Stepwise mutation of a minibinder against a Sphingomonas UspA domain

The target was a UspA domain-containing protein from Sphingomonas.

Target sequence: MYKHLLLASDGTRESLVTLREGALIAKRFEATAHLLIIDPETASTRIAESHCAVERSAHSRELLDLGLSRLRQLGVKSTGELLRGEPVRLISERVGPLGIDLVVLGHRRQSFLDRWWSGANGGYIVDNVACSVLVVRDTISDEEFNCHLAAASAG

Starting minibinder sequence: SPESFFDDAKYYAISALIENGFTEEEVSSFYVIIRKFGDELRVALYDPENGNFYFVRVRSEEDEED

In silico complex, binder last:
Amino acid sequence: MYKHLLLASDGTRESLVTLREGALIAKRFEATAHLLIIDPETASTRIAESHCAVERSAHSRELLDLGLSRLRQLGVKSTGELLRGEPVRLISERVGPLGIDLVVLGHRRQSFLDRWWSGANGGYIVDNVACSVLVVRDTISDEEFNCHLAAASAG
Amino acid sequence: SPESFFDDAKYYAISALIENGFTEEEVSSFYVIIRKFGDELRVALYDPENGNFYFVRVRSEEDEED
């Protein structure tokens, strides 16, 4: 049904772990996945590209590479991108050009959903994207996810 | 609030399926998919085990205006 998924992450390991359910959904749909890691812009980060920004970017790159590696192991055709800024705006700007028909938000905590659902400027994500939105339910275990990885490799 | 709006749509959709013969255990495993068409909010529940979608109409415009 869905052909092109956007998997949105705030660059934390917790968020990336919860997006494993989104990866399995992409596999089930035989869809492409675009993994989008967004470092939220804050007042402290407006001071510009400092030493902290360089270290944060390197960490986010490592997490992006890990996420893309897992998508590849599942056999999901994928691309990835790192961005910094307001999540709702950045996601909405990517949906059209990439032909995204499903946005997956990968976080357990309700406070994360509040931040990404309504955005800093008060717009709801569902108001800002011309596609469907899915919020993952639970984090699958490492053992369960590794079983899916092993099954995809065998065959 | 945004969280309340999402939770209300989710629970409404779950309740509709339970009224149509699904058990709470079955529905608890479904994913919630939401899309806005103009002023209308539509909700689907996706069963990852069977690959089925269940579509439910939701009251979006009246809730937003109130």

All structures and outcomes described here were computational predictions, and none was measured in the laboratory.

The first step, Ser1→Ala/Lys36→Glu, was expected to reduce affinity greatly. In the starting binder, Lys36 on the first strand lay against the target's Val126 and formed a salt bridge with its Asp127, while Ser1 only grazed target Tyr124. The variant could not be placed reliably on the target. Repulsion between the new glutamate and Asp127 was a plausible cause, although the mutations were not tested separately. The starting design remained the template, the best design so far and the basis for the next step.

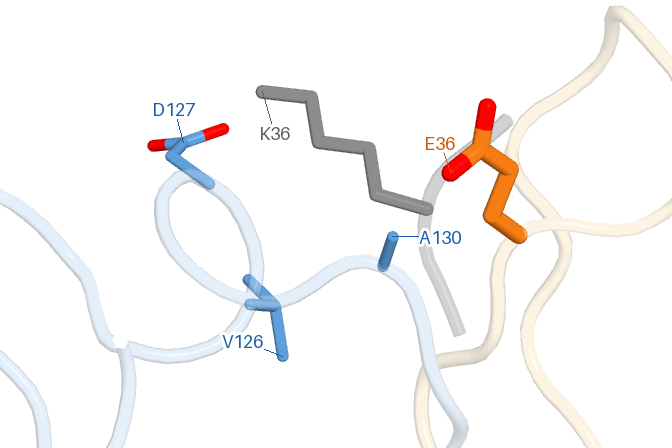
Binder Lys36→Glu laid onto the earlier pose near target Val126, Asp127 and Ala130, with the old side chain gray, the new one orange and target residues blue. Each close-up shows one of several predicted models, with close polar atoms joined by dashes; the text goes by what most predictions agree on, which may be fewer bonds.

Arg35→Tyr/Phe53→Ile lowered the predicted affinity and was set aside. On the binder's first strand, Arg35 had hydrogen-bonded to the backbone of target Ala130 and rested against Cys131 and Ser132, whereas the more rigid tyrosine reached only Ser132. On the third strand, Ile53 retained the phenylalanine's contacts with target Tyr2 and Phe29 but lost Met1, which binder Phe55 now touched. Either mutation could have been responsible.

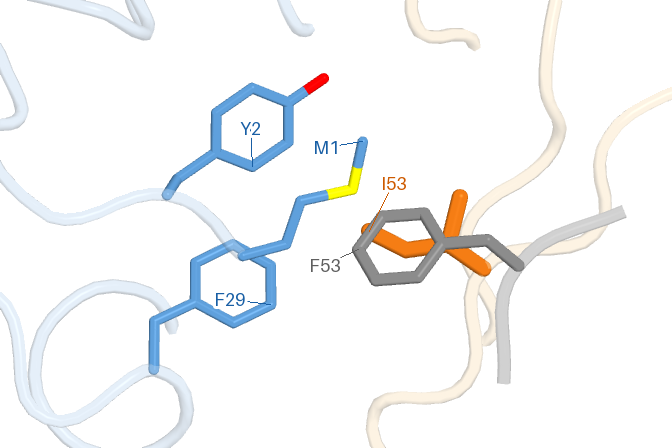
Binder Phe53→Ile beside target Met1, Tyr2 and Phe29.

The combination Phe53→Ile/Val58→Pro was expected to enhance affinity and became the template. Binder Ile53 again met target Tyr2 and Phe29, and loop position 58 made no lasting contact as either residue. Elsewhere, binder Val32 gained packing against target Val135, and binder Tyr46 gained contact with target Ile25 and a hydrogen bond to Arg28. Isoleucine thus appeared acceptable at position 53, which pointed to the loss of Arg35 as the likelier liability in the previous step.

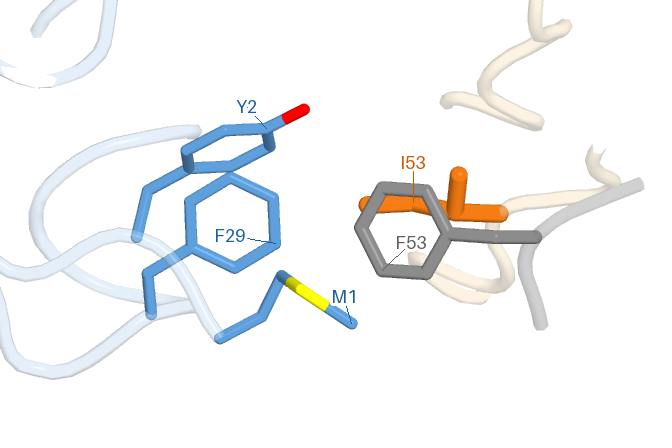
Target Met1, Tyr2 and Phe29 around the binder mutation Phe53→Ile.

With Tyr31→Ser/Ile53→Leu, affinity was predicted to fall, and the template was kept. Tyr31, on the binder's first strand, had hydrogen-bonded to target Glu21 while covering Leu134 and Val136. Serine touched only Leu134, presumably because its hydroxyl sat on too short a side chain and it had no ring to bury. Binder Leu53 recovered the contact with target Met1, but binder Tyr46 drew away from target Phe29 and Leu134.

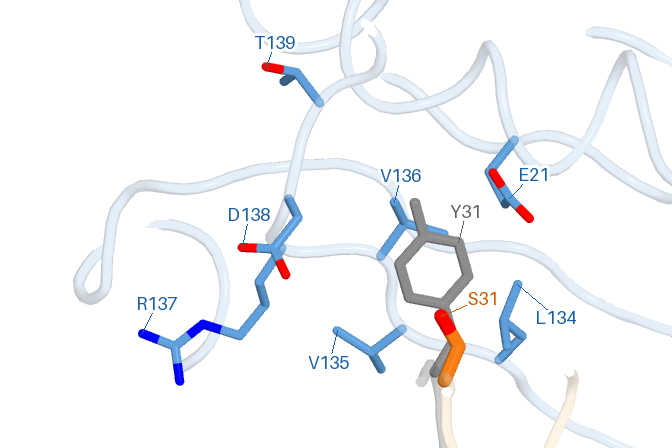
Binder Tyr31→Ser with target residues including Glu21, Leu134 and Val136.

Phe6→Tyr/Asp7→Glu, in the binder's first helix, left the expected affinity essentially unchanged and was not adopted. Tyrosine lay against target Trp117 and Val135 as phenylalanine had, suggesting that this hydrophobic patch accepted either ring. Glutamate at position 7 lost the aspartate's salt bridge to target Arg137, so that pairing seemed dispensable in this setting.

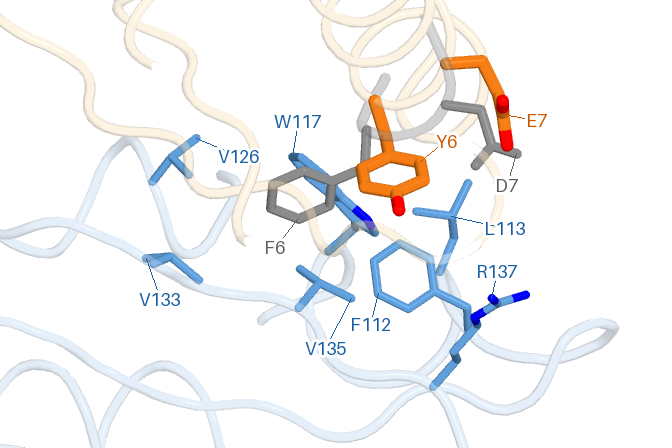
Binder Phe6→Tyr/Asp7→Glu near target Trp117, Val135 and Arg137.

The step Phe6→Tyr/Tyr46→Glu was expected to reduce affinity and was discarded. From the binder's second strand, Tyr46 had packed against target Ile25, Phe29 and Leu134 and hydrogen-bonded to Arg28. The variant adopted a different pose in which neither mutated residue held a steady contact. Since Tyr6 had just been tolerated, the more probable cause was the exchange of an aromatic ring for a carboxylate over a largely nonpolar surface.

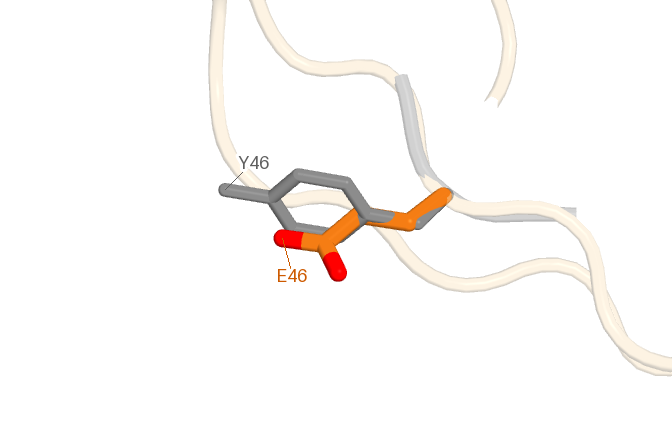
Binder Tyr46→Glu with the old binder laid onto the new pose, where no target residue was near enough to draw.

Lower affinity was predicted for Tyr31→Leu/Ile33→Val, so the template stood. Binder Leu31 still touched target Glu21 and Leu134, but it had no hydroxyl to donate a hydrogen bond and no longer reached Val136. Binder Val33 stayed on target Leu134. Between the mutated positions, Val32 lost its backbone hydrogen bond to target Val135, suggesting that the smaller side chains loosened the pairing of the binder and target strands.

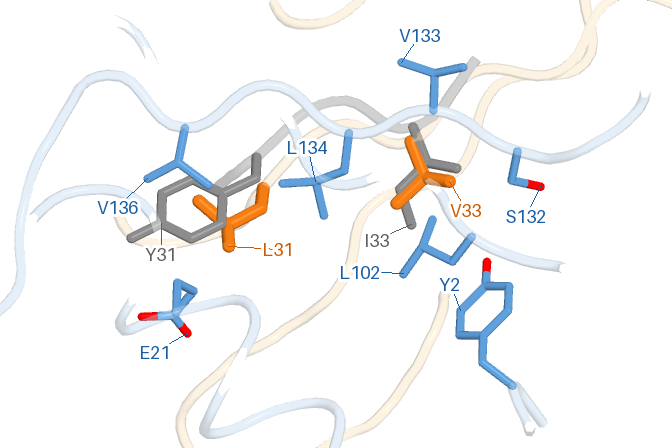
Binder Tyr31→Leu/Ile33→Val facing target Tyr2, Glu21, Leu134 and Val136.

Glu3→Gln/Ile34→Asp brought a large drop in expected affinity and was rejected. Binder Ile34 had paired through its backbone with target Val133 and laid its side chain on Val126, while binder Glu3 had touched target Gln110 near the like-charged Asp114. No dependable binding arrangement emerged for the variant. Neutralizing Glu3 should, if anything, have eased repulsion, so the cost of burying an aspartate at the strand junction was the likelier explanation.

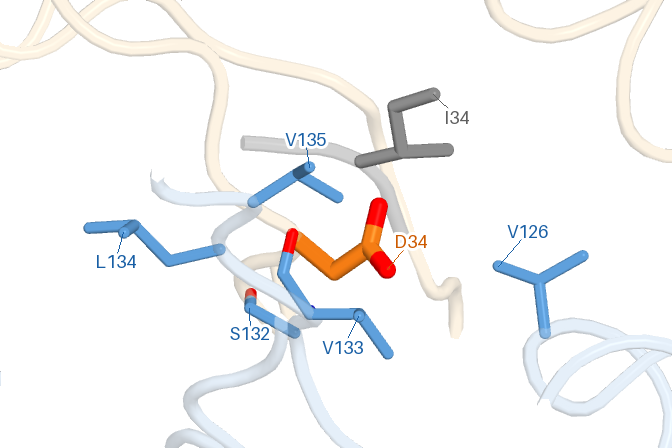
Binder Ile34→Asp laid onto the earlier pose beside target Val126, Val133 and Val135.

The mutations Pro2→Ala/Tyr31→Arg/Val32→Leu were together expected to reduce affinity and were not retained. Binder Arg31 formed salt bridges with target Glu21 and Asp138 but gave up the tyrosine's packing on Val136. Binder Ala2 kept target Trp117 and lost Tyr124, and binder Leu32 held only the backbone hydrogen bond to target Val135. The new charge pairs apparently did not repay the lost packing.

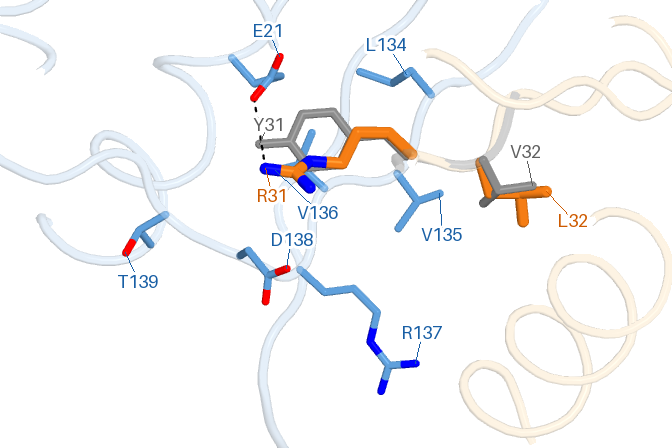
Binder Tyr31→Arg/Val32→Leu with target Glu21, Val135, Val136 and Asp138.

Pro2→Ala/Lys10→His/Val32→Leu/Arg57→Pro enhanced the predicted affinity, and all four mutations entered the template. In the binder's helix, His10 rested against target Arg137, where lysine had made no steady contact; a mostly neutral ring may suit an arginine neighbour better than another positive charge. Binder Ala2 touched target Trp117 and Tyr124, binder Leu32 preserved the strand pairing, and Pro57 lay off the interface. No single mutation could be credited, but the return of Ala2 and Leu32 implicated Arg31 in the preceding loss.

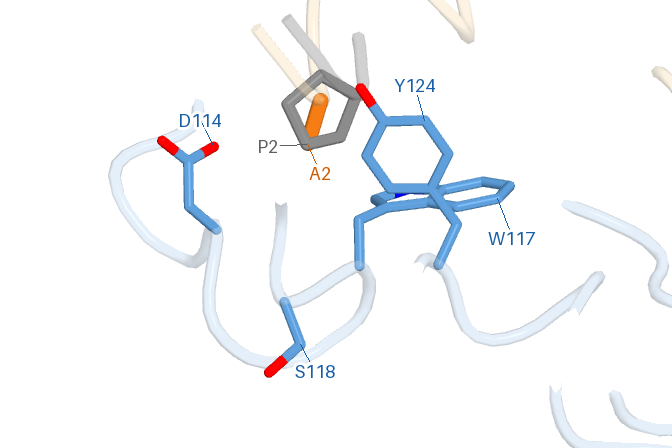
Binder Pro2→Ala near target Asp114, Trp117, Ser118 and Tyr124.

For Leu32→Lys/Pro48→Lys/Glu49→Asp, affinity was expected to fall sharply, and the template was unchanged. Binder Leu32 and Pro48 had made backbone hydrogen bonds to target Val135 and Arg28, respectively, and binder Glu49 had only brushed Arg28. The variant had no well-defined position on the target. A charge beside the nonpolar Val135, or a flexible lysine replacing the loop proline near Arg28, could have been responsible.

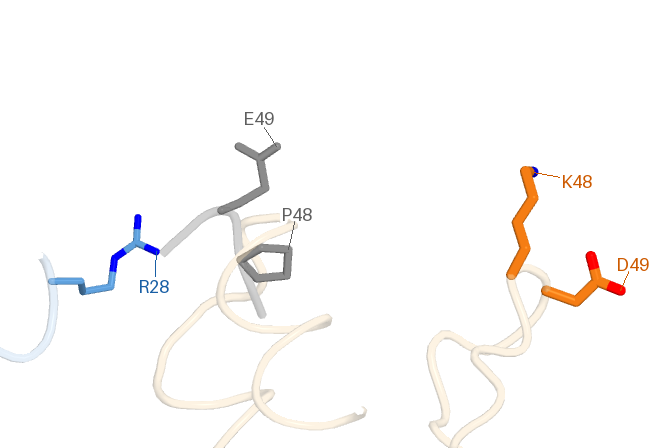
Binder Pro48→Lys/Glu49→Asp laid onto the earlier pose next to target Arg28.

Phe5→Arg/Lys36→Tyr was predicted to reduce affinity and was left behind. In the binder's helix, Phe5 had nestled against target Trp117, Tyr124 and Val126, and arginine traded this packing for a salt bridge to Asp127. Binder Tyr36 still touched target Val126 and Asp127 but could not form the lysine's salt bridge. Asp127 had therefore merely changed partners while a hydrophobic contact was sacrificed, which probably accounted for the decline.

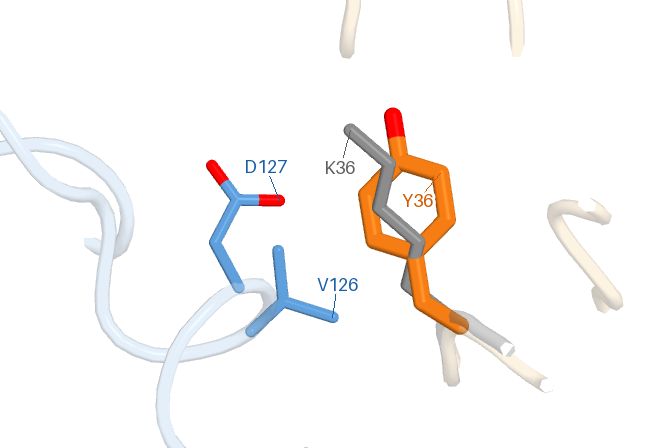
Binder Lys36→Tyr beside target Val126 and Asp127.

A gain in affinity was expected from Lys36→Arg/Glu49→Lys/Glu65→Leu, which became the template. Binder Arg36 preserved both the salt bridge to target Asp127 and the packing on Val126. In the binder's loops, Lys49 only skimmed target Arg28 and Leu65 made no lasting contact. Binder Phe5 meanwhile left target Tyr124 and met Gly122 and Gly123. The result fitted a preference for positive charge at position 36, but the contacts did not clearly explain the gain.

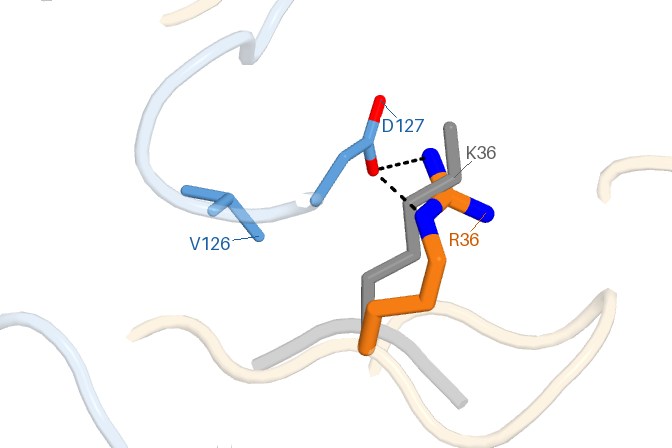
Target Val126 and Asp127 next to the binder mutation Lys36→Arg.

Tyr31→Asp/Leu32→Val was expected to reduce affinity substantially and was dropped. Binder Asp31 touched target Leu134 and Val136 and hydrogen-bonded to the backbone of Arg137, but it lost the tyrosine's contacts with Glu21 and Ile25. It also brought a negative charge toward Glu21. Valine at binder position 32 kept the backbone pairing and had served in earlier templates, making the aspartate the stronger suspect.

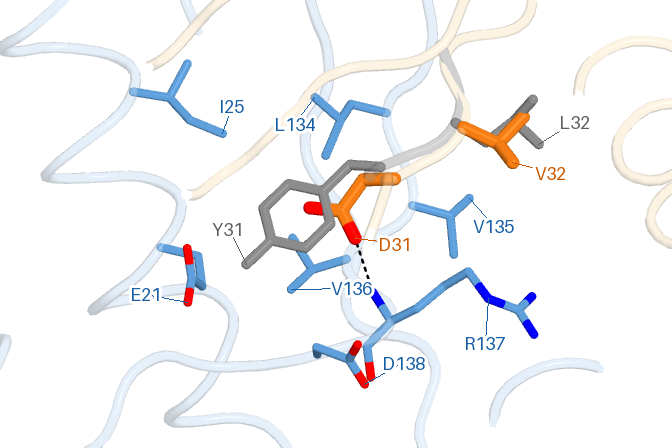
Binder Tyr31→Asp/Leu32→Val among target Glu21, Ile25, Leu134, Val136 and Arg137.

Introducing Ile33→Phe/Arg35→Glu reduced the predicted affinity, and the template was retained. Binder Phe33 added target Leu102 and Ser132 to the isoleucine's contacts with Tyr2 and Leu134. Binder Glu35 hydrogen-bonded to target Tyr2 but abandoned Ala130, Cys131 and Ser132. Next to it, binder Arg36 exchanged its salt bridge to target Asp127 for hydrogen bonds to the target backbone. As in the second step, removal of Arg35 was a plausible cause, although the bulkier Phe33 could not be excluded.

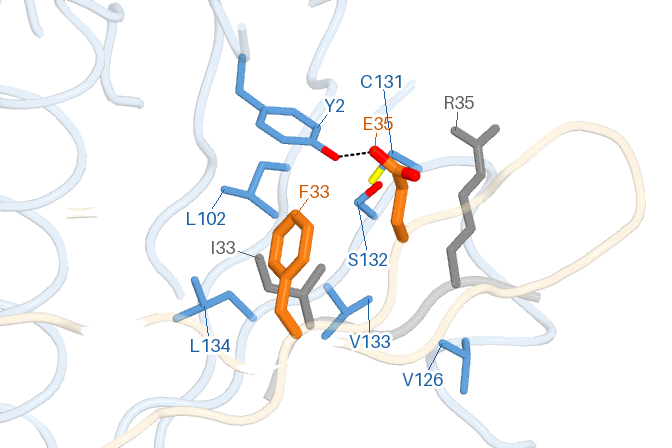
Binder Ile33→Phe/Arg35→Glu with target Tyr2, Leu102, Cys131, Ser132 and Leu134.

His10→Gly/Leu32→Tyr carried a large predicted loss of affinity and was not taken forward. Glycine removed the histidine's contact with target Arg137 and, being so flexible, may have destabilized the binder's helix. Binder Tyr32 kept the backbone bond to target Val135 and reached Arg137 itself. Binder Phe5 shifted, however, and Phe6 lost target Val126, suggesting that the helix had resettled, perhaps around the larger ring.

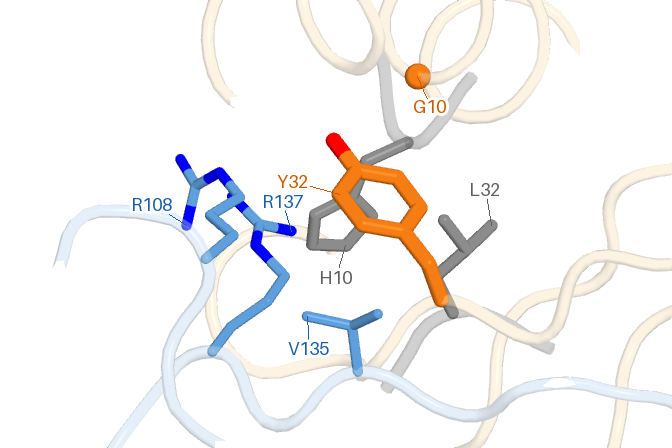
Binder His10→Gly/Leu32→Tyr near target Arg108, Val135 and Arg137.

The step Phe5→Tyr/Phe30→Glu/Tyr31→Ile/Ile34→Val was expected to reduce affinity severely, leaving the template in place. Binder Ile31 covered target Leu134 and Val136 but lost Ile25, Arg137 and the hydrogen bond to Glu21. Binder Tyr5 and Val34 both reached target Trp117, with Val34 keeping its backbone pairing, and binder Glu30 remained peripheral. Blame could not be apportioned, although the result matched every other replacement of Tyr31 in direction.

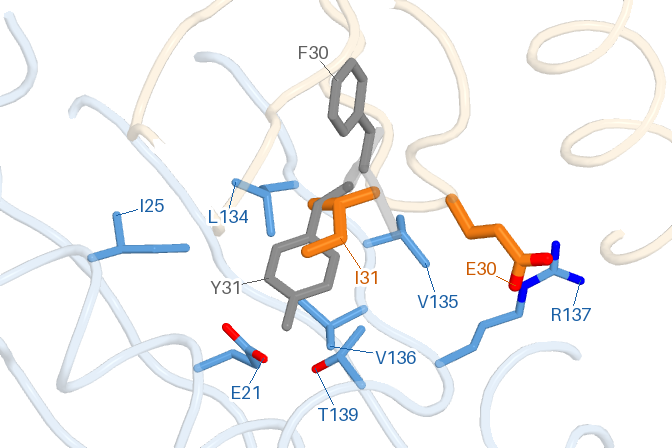
Binder Phe30→Glu/Tyr31→Ile with target Glu21, Ile25, Leu134, Val136 and Arg137.

Ile14→Val/Ile18→Val/Val43→Ile was expected to enhance affinity and was adopted. Positions 14 and 18 lay in the binder's first helix and position 43 in its second strand, and none held a steady target contact before or after. Elsewhere, binder Asp7 gained a hydrogen bond to target His107, and binder Leu32 settled against target Val135. The benefit was presumably indirect, perhaps arising from a small adjustment of the helix against the binder's own sheet.

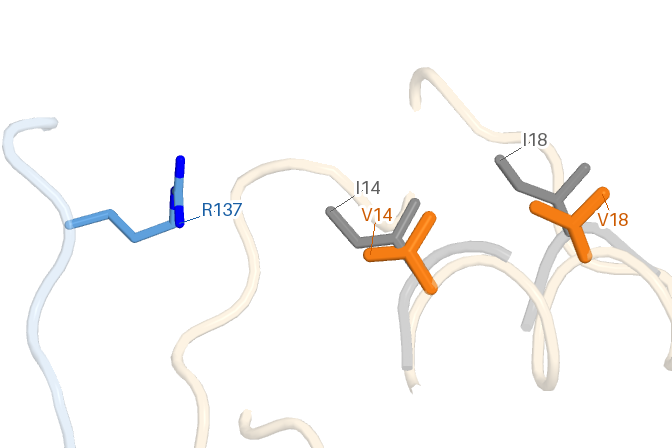
Binder Ile14→Val/Ile18→Val shown with target Arg137.

This last template was the best design overall, with a confidently modelled interface and a predicted affinity far above that of the starting binder.

Final minibinder sequence: SAESFFDDAHYYAVSALVENGFTEEEVSSFYLIIRRFGDELRIALYDPKNGNIYFVPPRSEEDELD

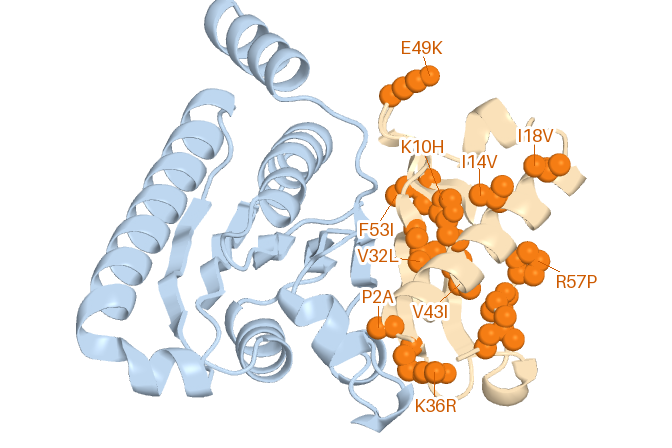
The whole final complex, with the target pale blue, the binder pale orange and the side chains that differed from the start as orange spheres.

Taken together, the predictions favored a binder whose first strand paired with the target's, through backbone hydrogen bonds from binder positions 32 and 34 to target Val135 and Val133. Aliphatic side chains suited this stretch, with valine or leucine at 32 and isoleucine at 33 and 34. At one end, the predictions preferred binder Tyr31, which combined a ring over target Leu134 and Val136 with a hydrogen bond to Glu21. At the other, they preferred binder Arg35 against the backbone of target Ala130, and lysine or arginine at binder position 36 opposite target Asp127.

On either side of this strand, the favored designs covered the target's nonpolar surface with aromatic rings: binder Phe5 and Phe6 in the region of target Trp117, Val126 and Val135, and binder Tyr46 over target Ile25, Phe29 and Leu134. Histidine at binder position 10 appeared to suit target Arg137. Because the mutations came in groups, these preferences remained inferences. The predictions disfavored variants that replaced Tyr31, put acidic residues at binder positions 34, 35, 36 or 46, introduced a positive charge at 5 or 32, or combined glycine at 10 with a bulky ring at 32.